Client: My target is a bacterial alpha/beta hydrolase with this sequence: MIVPAGYVAGRATPLVIAYSGTEGAAGMTSNMLMVADFAGLGDAIIAVLDGVDYRGDGTAGGAVIDDLRGRYDIDNDRTTLFSESAGTTAGLALGLQLRQSYFAAYWANDVNASGTPAMNAAAIGFAPWGNAGPGGDFPDANTIVAGMRDAGYRIEEPAPYDGPGAGTHGDTQQFIAGLQWLVGRSRR

The starting design is a 64-residue minibinder: GITEEEIKKKFKENYVKMVENIAKYALKEDGDFTEEDFEEAMKEARENPEDPLEEALKKFTIIL

The two are predicted to dock like this:
């Protein structure tokens, strides 16, 4: 987990929950440390779970939220979710099923999950999905976006994401774009 | 669990690649960023990944 150096108790602080891909929790935490402030998330607590160790396990991310809300002054309206590749199965479970009402927004990057989410019409905003693999074909992302639209989720266009770095798995520009998209998102 | 040392090691290992990717984006999108600026950024990143890590740790505290 990384905590802003300017964190002060009594001021509600944005929270980002993240599930890594195969780079692991240490790899994604280092990437966040490197670019999160540049992206506009320098005021947020960013907590990373290993998306391979916690594959499909949205419950672990929910437990982290509960723990952090007890230890830090978290802005519950400015809590967002990020997931990468192998970590998108846990991110989908957490963000779309288990704790749907907790998140202002969810960016699923390099989607590597299949199937249509079974969701209520939830009050969370979703960003464009990241590229599912090399070559620019987004079949998994398209399937998930279609399922979310059918379930009544508000999805912002373009969906899936088609900006810089789209079509390349693990792309830095796509990663930064996802983080930038999360900046300032609120449930209110 | 992960350790602070592991996170710092990953930062240093991946810093050059991350700088390259950001600088390539700037070459394409920022009209004031030149190929000479790119080459200078890459040289600096290869020679000294410790200073960027120190700057990052001024902005964030690692908590385990």
């Amino acid at each position: 987990m990384i905590v802003p150096a300017g964190y002060v108790a009594g001021r509600a602080t944005p929270l980002v929950i993240a599930y890594s891909g195969t780079e692991g929790a240490a790899g994604m935490t280092s990437n966040m440390l490197m670019v999160a402030d540049f992206a506009g998330l320098g005021d947020a607590i960013i907590a990373v779970l290993d998306g391979v160790d916690y594959r499909g396990d949205g419950t672990a991310g929910g437990a982290v939220i509960d723990d952090l809300r007890g230890r830090y002054d978290i802005d519950n309206d400015r809590t967002t979710l990020f997931s990468e590749s192998a970590g998108t199965t846990a991110g989908l479970a957490l963000g779309l099923q288990l704790r749907q009402s907790y998140f202002a927004a969810y960016w699923a990057n390099d989607v590597n999950a299949s199937g249509t989410p079974a969701m209520n019409a939830a009050a969370i905003g979703f960003a464009p999905w990241g590229n599912a693999g090399p070559g620019g074909d987004f079949p998994d992302a398209n399937t998930i976006v279609a399922g979310m639209r059918d379930a009544g989720y508000r999805i912002e266009e373009p969906a899936p994401y088609d900006g810089p770095g789209a079509g390349t798995h693990g792309d830095t520009q796509q990663f930064i774009a996802g983080l930038q998209w999360l900046v300032g998102r609120s449930r209110r | 669990g992960i350790t602070e040392e592991e996170i710092k090691k990953k930062f240093k290992e991946n810093y050059v690649k991350m700088v390259e990717n950001i600088a390539k984006y700037a070459l394409k999108e920022d009209g004031d960023f030149t190929e000479e600026d790119f080459e200078e950024a890459m040289k600096e990143a290869r020679e000294n990944p410790e200073d960027p890590l120190e700057e990052a740790l001024k902005k964030f505290t690692i908590i385990l």

Where does it sit?

Consultant: Its first helix lies across the target's helical stretch from A25 to V35 and reaches target T172 and Q173. Its third helix meets target L33 and D37, and its closing strand pairs with the target's N-terminal strand. The structures, like every gain, loss or tie we discuss, are computed rather than measured.

Client: What does the swap T61E do? In the binder's strand, T61 shares a backbone hydrogen bond with target V3.

Consultant: Predicted binding is unchanged, so the starting design remains the parent, the one we build on. Glutamate keeps the bond, as one might expect of a link between backbones.

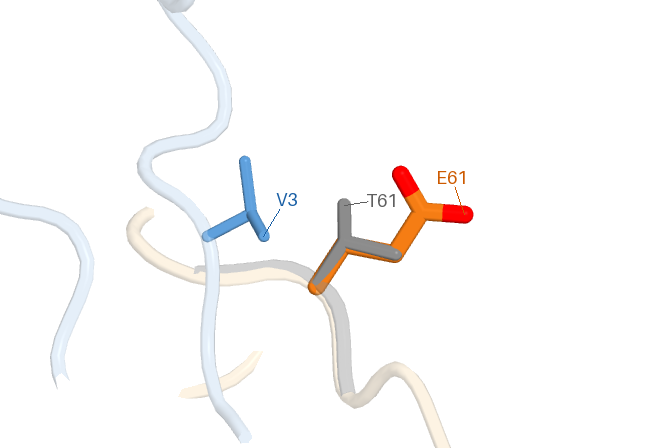
Binder swap T61E beside target V3, with the old side chain gray, the new one orange and the target blue. Only one of the repeated predictions is pictured each time, with dashes for its possible hydrogen bonds; the description keeps to bonds found in a majority of the models.

Client: And F11M+Y25S+F60L? On the first helix, F11 touches target L33 and M34, and Y25 target P164 and Q173. On the strand, F60 nestles among target I2, V3, P4, L33, A36 and G42.

Consultant: This variant scores below the parent. M11 keeps its partners and adds target S30, while S25 meets target F38 and hydrogen-bonds to Q173. L60 reaches only target I2 and L33. An underfilled hydrophobic pocket is a plausible cause, though the swaps aren't separated.

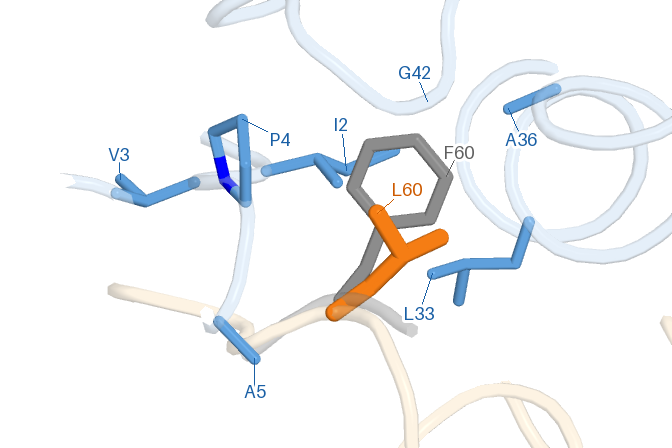
F60L among target I2, V3, P4, L33, A36 and G42.

Client: What about K10R+Y25R+F60W? Besides those same two aromatic residues, it replaces K10, which rests against target A26 and G27.

Consultant: It ranks higher and becomes the parent. R10 hydrogen-bonds to the backbone of target E23, and R25 forms a salt bridge with target D171 and a hydrogen bond with Q173. The larger W60 ring leaves target A36 but reaches D37, L41 and I46. Both polar pairing and fuller packing may contribute.

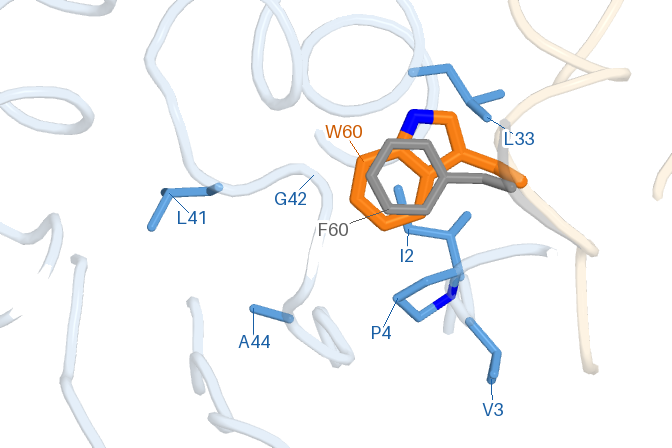
F60W with target I2, V3, P4, L33, L41 and G42.

Client: How does R10Q+M18R+A56Y fare? R10 holds target E23, M18 in the first helix lies on target M34, and A56 in the third touches target L33.

Consultant: It scores far below the parent. Q10 loses the bond to E23, R18 hydrogen-bonds to target N31, and Y56 spreads over target L33 and M34. The contacts hardly explain so large a drop. Perhaps charge at 18 or bulk at 56 suits this nonpolar patch poorly.

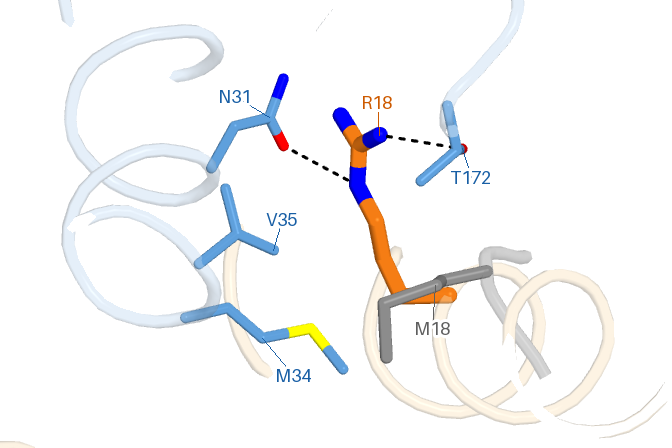
M18R near target N31, M34, V35 and T172.

Client: Take R10K+E40K+W60F. It reverses the swaps at target E23 and the pocket, and changes E40, a second-helix residue with no lasting target contact.

Consultant: The result is about level, so the parent stays. K10 and F60 resume their original contacts, and K40 finds no steady partner. This suggests that R10 and W60 are both replaceable.

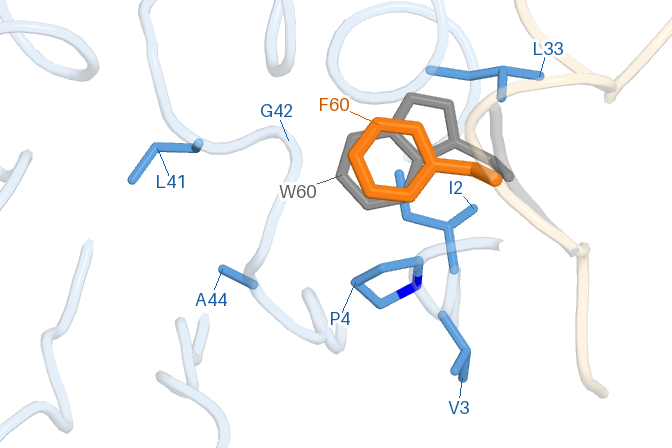
W60F amid target I2, V3, P4, L33, L41 and G42.

Client: And K58F? That third-helix lysine only grazes target A5.

Consultant: It is expected neither to help nor to hurt, and isn't kept. Phenylalanine also just brushes A5, so it probably buries little new surface.

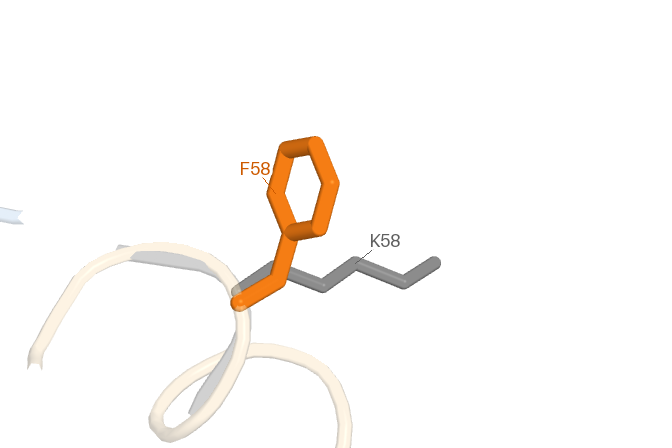
K58F, with no target residue near enough to draw.

Client: What of R25H, at the arginine that pairs with target D171 and Q173?

Consultant: It ranks about the same, and R25 stays. Histidine loses the salt bridge and scarcely reaches Q173, while binder N21 settles against target T172. The salt bridge seems to add little, perhaps because water competes for both charges.

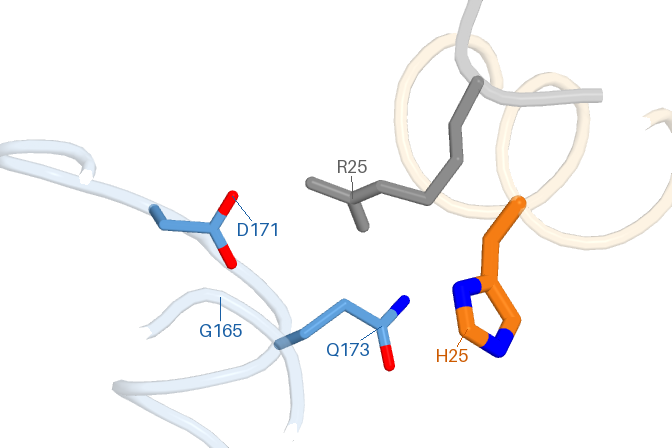
R25H beside target G165, D171 and Q173.

Client: Consider I2V+F11Y+W60A. The binder's I2, in its opening loop, touches target A25 and A26. F11 covers target L33 and M34, and W60 fills the pocket.

Consultant: Predicted binding is reduced. V2 keeps only A26, Y11 retains the phenylalanine's contacts, and A60 merely skims the pocket. Losing the large ring is the likeliest cause, echoing the leucine variant, but neither case isolates it.

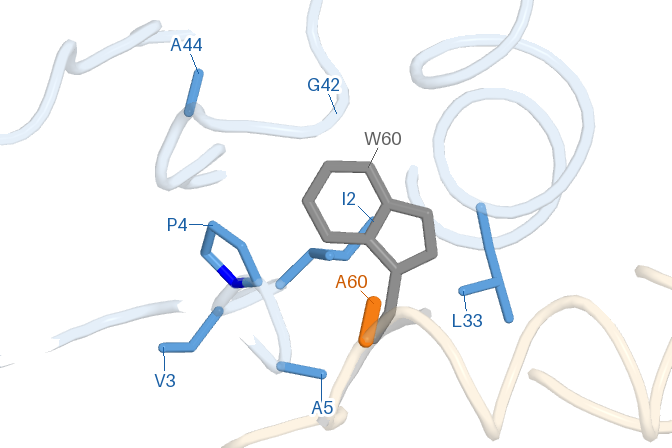
W60A with target I2, V3, P4, A5 and L33.

Client: How about I2T+K59R+I62K? Besides that loop residue, it changes K59, which bonds to the backbone of target A5 and forms a salt bridge with target D37, and I62, a strand residue touching target L33.

Consultant: This one is inferior by the score. T2 and R59 preserve their contacts. K62 leaves L33 for target M1 and V3 and comes near target R71, while W60 loses target D37 and L41. Repulsion between the positive charges, or looser pocket packing, could be responsible.

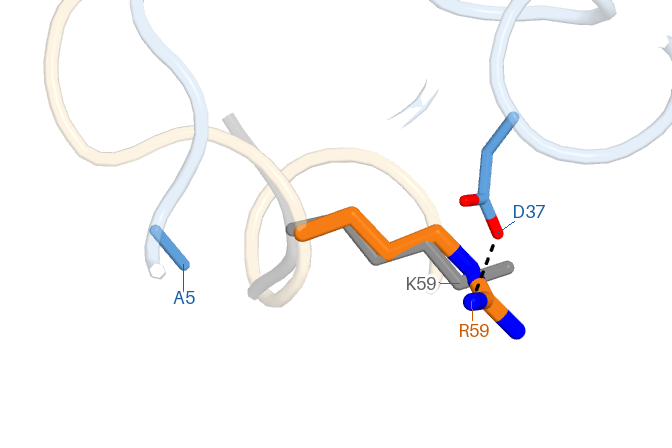
K59R next to target A5 and D37.

Client: And R10K+R25K+W60F, changing the residues at target E23, at D171 and Q173, and in the pocket?

Consultant: It roughly ties with the parent, which is retained. K25 hydrogen-bonds to Q173 without the salt bridge, and K10 and F60 sit as they did originally. Only position 25 distinguishes this variant from the starting design, hinting that replacing Y25 mattered in the earlier gain.

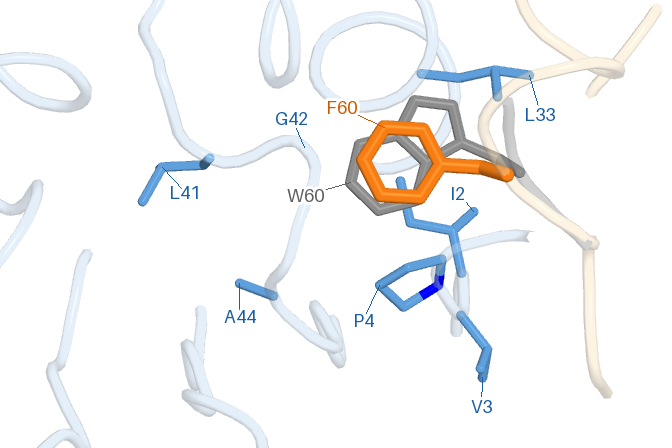
W60F against target I2, V3, P4, L33, L41 and G42.

Client: What happens with I7D+F11Y+A56E? I7 rests on target A26 and T29, F11 on target L33 and M34, and A56 on L33. The first two also make backbone hydrogen bonds to target S30.

Consultant: It ranks far lower. The binder can't be placed reliably, so there are no new contacts to describe. Two carboxylates facing a largely nonpolar surface would be costly to strip of water, which may explain it, though the tyrosine could contribute.

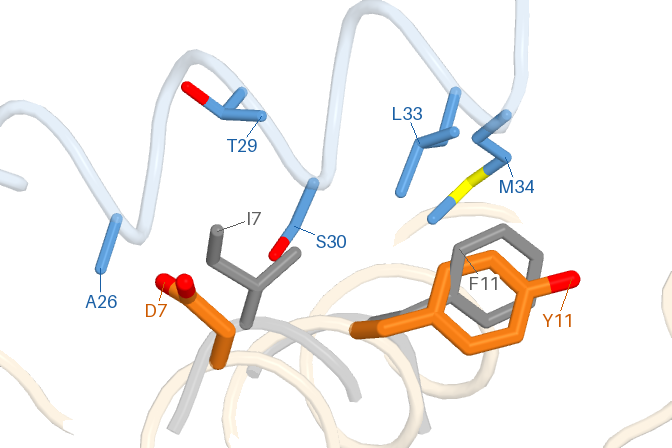
F11Y and I7D laid onto the parent's pose, with target A26, T29, S30, L33 and M34.

Client: What does W60F do alone, given the tryptophan's reach to target L41 and I46?

Consultant: Predicted binding is essentially unchanged, and W60 stays. Phenylalanine gives up target D37, L41 and I46, regains A36, and keeps I2, V3, P4, L33 and G42. Either aromatic ring apparently fills enough of the pocket.

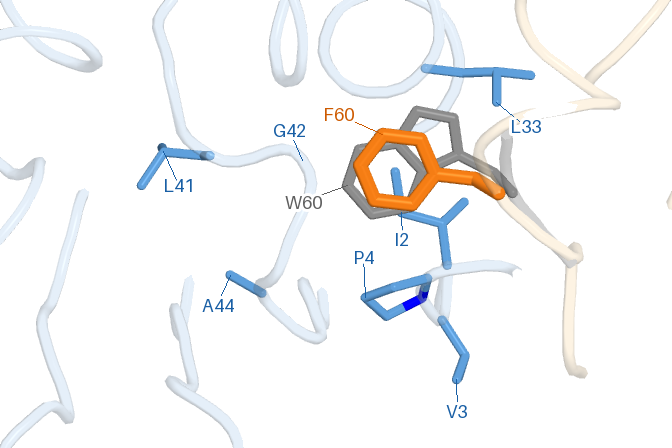
W60F surrounded by target I2, V3, P4, L33, L41 and G42.

Client: And N21Q? In the parent, this first-helix asparagine makes only glancing contact with target T172.

Consultant: Predicted binding is improved, and this variant becomes the parent. Q21 hydrogen-bonds to both the backbone and the side chain of T172. The extra methylene probably brings the amide within comfortable reach.

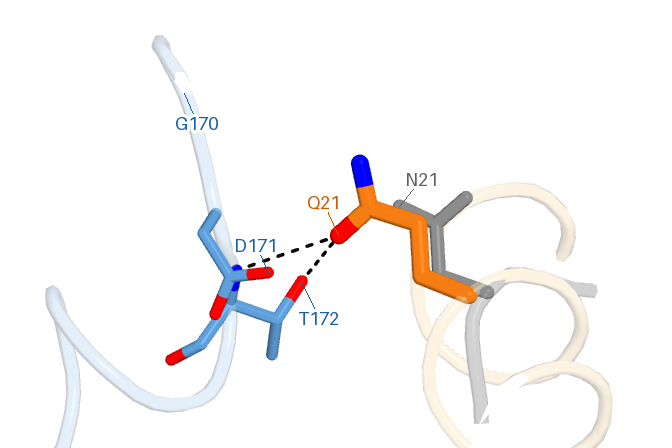
N21Q near target G170, D171 and T172.

Client: How does Y15V+R25K+I63L compare? Y15 leans on target M34, R25 pairs with target D171 and Q173, and I63 lies against target M1, bonded backbone to backbone.

Consultant: It scores below the parent. V15 still touches M34, L63 adds target V3, and K25 trades its polar bonds for contact with target F38, Q173 and I176. Binder I7 and F11 lose their bonds to target S30, and Q21 its bond to the T172 backbone. Lysine at 25 is tolerated in an earlier variant, so the combination may be shifting the first helix.

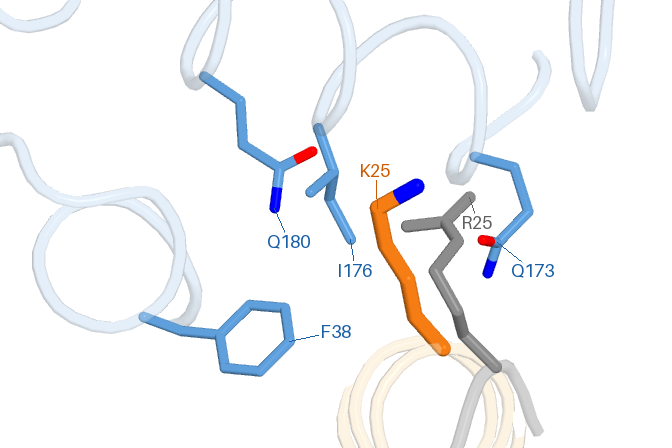
R25K with target F38, Q173, I176 and Q180, the old binder laid onto the new pose.

Client: What about N14T? From the first helix, N14 hydrogen-bonds to target N31 and the backbone of target G27.

Consultant: That swap is expected to hurt, so N14 stays. Threonine touches target M34 but makes neither bond. Its short, branched side chain probably can't bridge the two partners as the amide does.

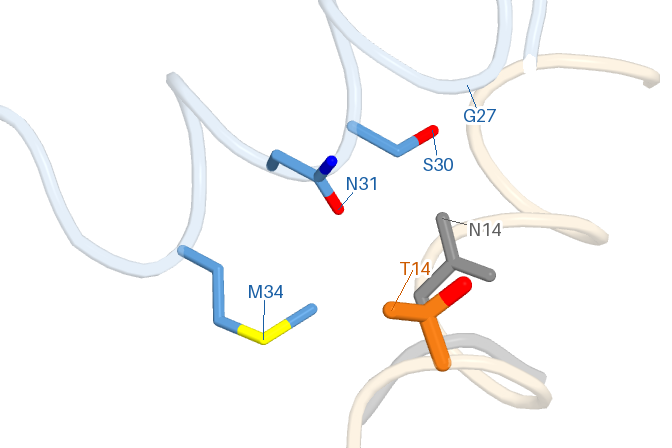
N14T among target G27, S30, N31 and M34.

Client: And R10K+Q21N+W60F? R10 bonds to target E23, Q21 to target T172, and W60 occupies the pocket.

Consultant: It ranks lower. K10 and F60 return to their familiar contacts, while N21 bonds to T172 but misses its backbone. Since R10K and W60F are tolerated together elsewhere, the shorter amide is the likely cause.

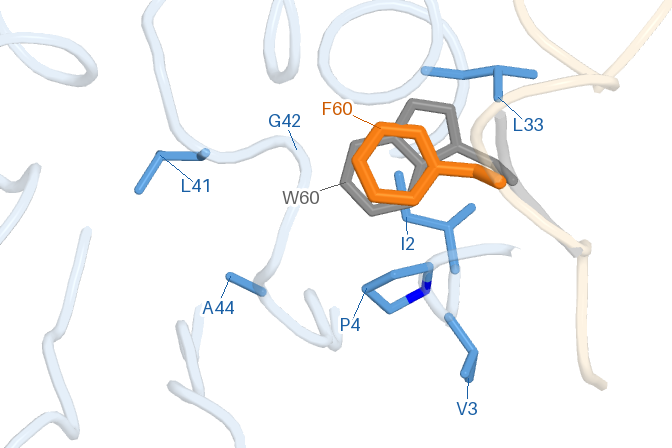
W60F alongside target I2, V3, P4, L33, L41 and G42.

Client: Which design comes out best overall?

Consultant: The one carrying K10R+N21Q+Y25R+F60W. It is superior to the starting design by the score, and its interface is predicted with confidence. Its sequence is: GITEEEIKKRFKENYVKMVEQIAKRALKEDGDFTEEDFEEAMKEARENPEDPLEEALKKWTIIL

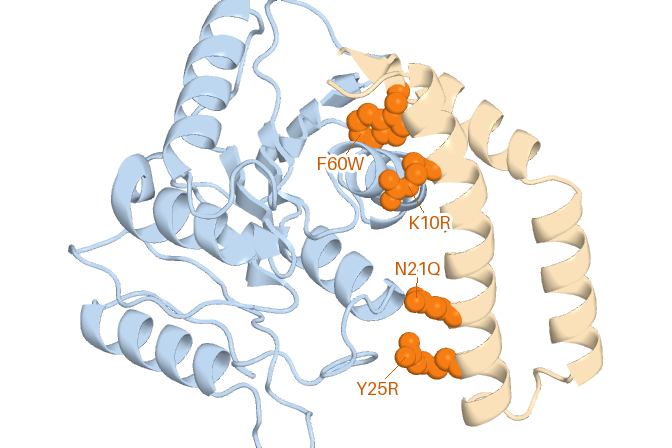
The final complex, with the target pale blue, the binder pale orange and the side chains changed from the start as orange spheres.

Client: So what does this target want from a binder?

Consultant: The predictions favor an aromatic ring, tryptophan or phenylalanine, at binder position 60, in the pocket between the target's first strand and L33. Around it, binder residues 59, 61 and 63 pair with the target's backbone. On the first helix, they favor amides of suitable reach: asparagine at 14 for target G27 and N31, and glutamine at 21 for target T172. Single swaps support both.

They also favor keeping binder I7, F11, M18, A56 and I62 nonpolar against the target surface from A26 to M34, though that evidence comes from combined swaps. Positions 10, 40, 58 and 61 tolerate some change, and 25 accepts histidine as well as arginine. The things to avoid, by these predictions, are a smaller, nonaromatic residue at 60, shorter side chains at 14 or 21, and added charge or bulk on the nonpolar patch around target L33 and M34.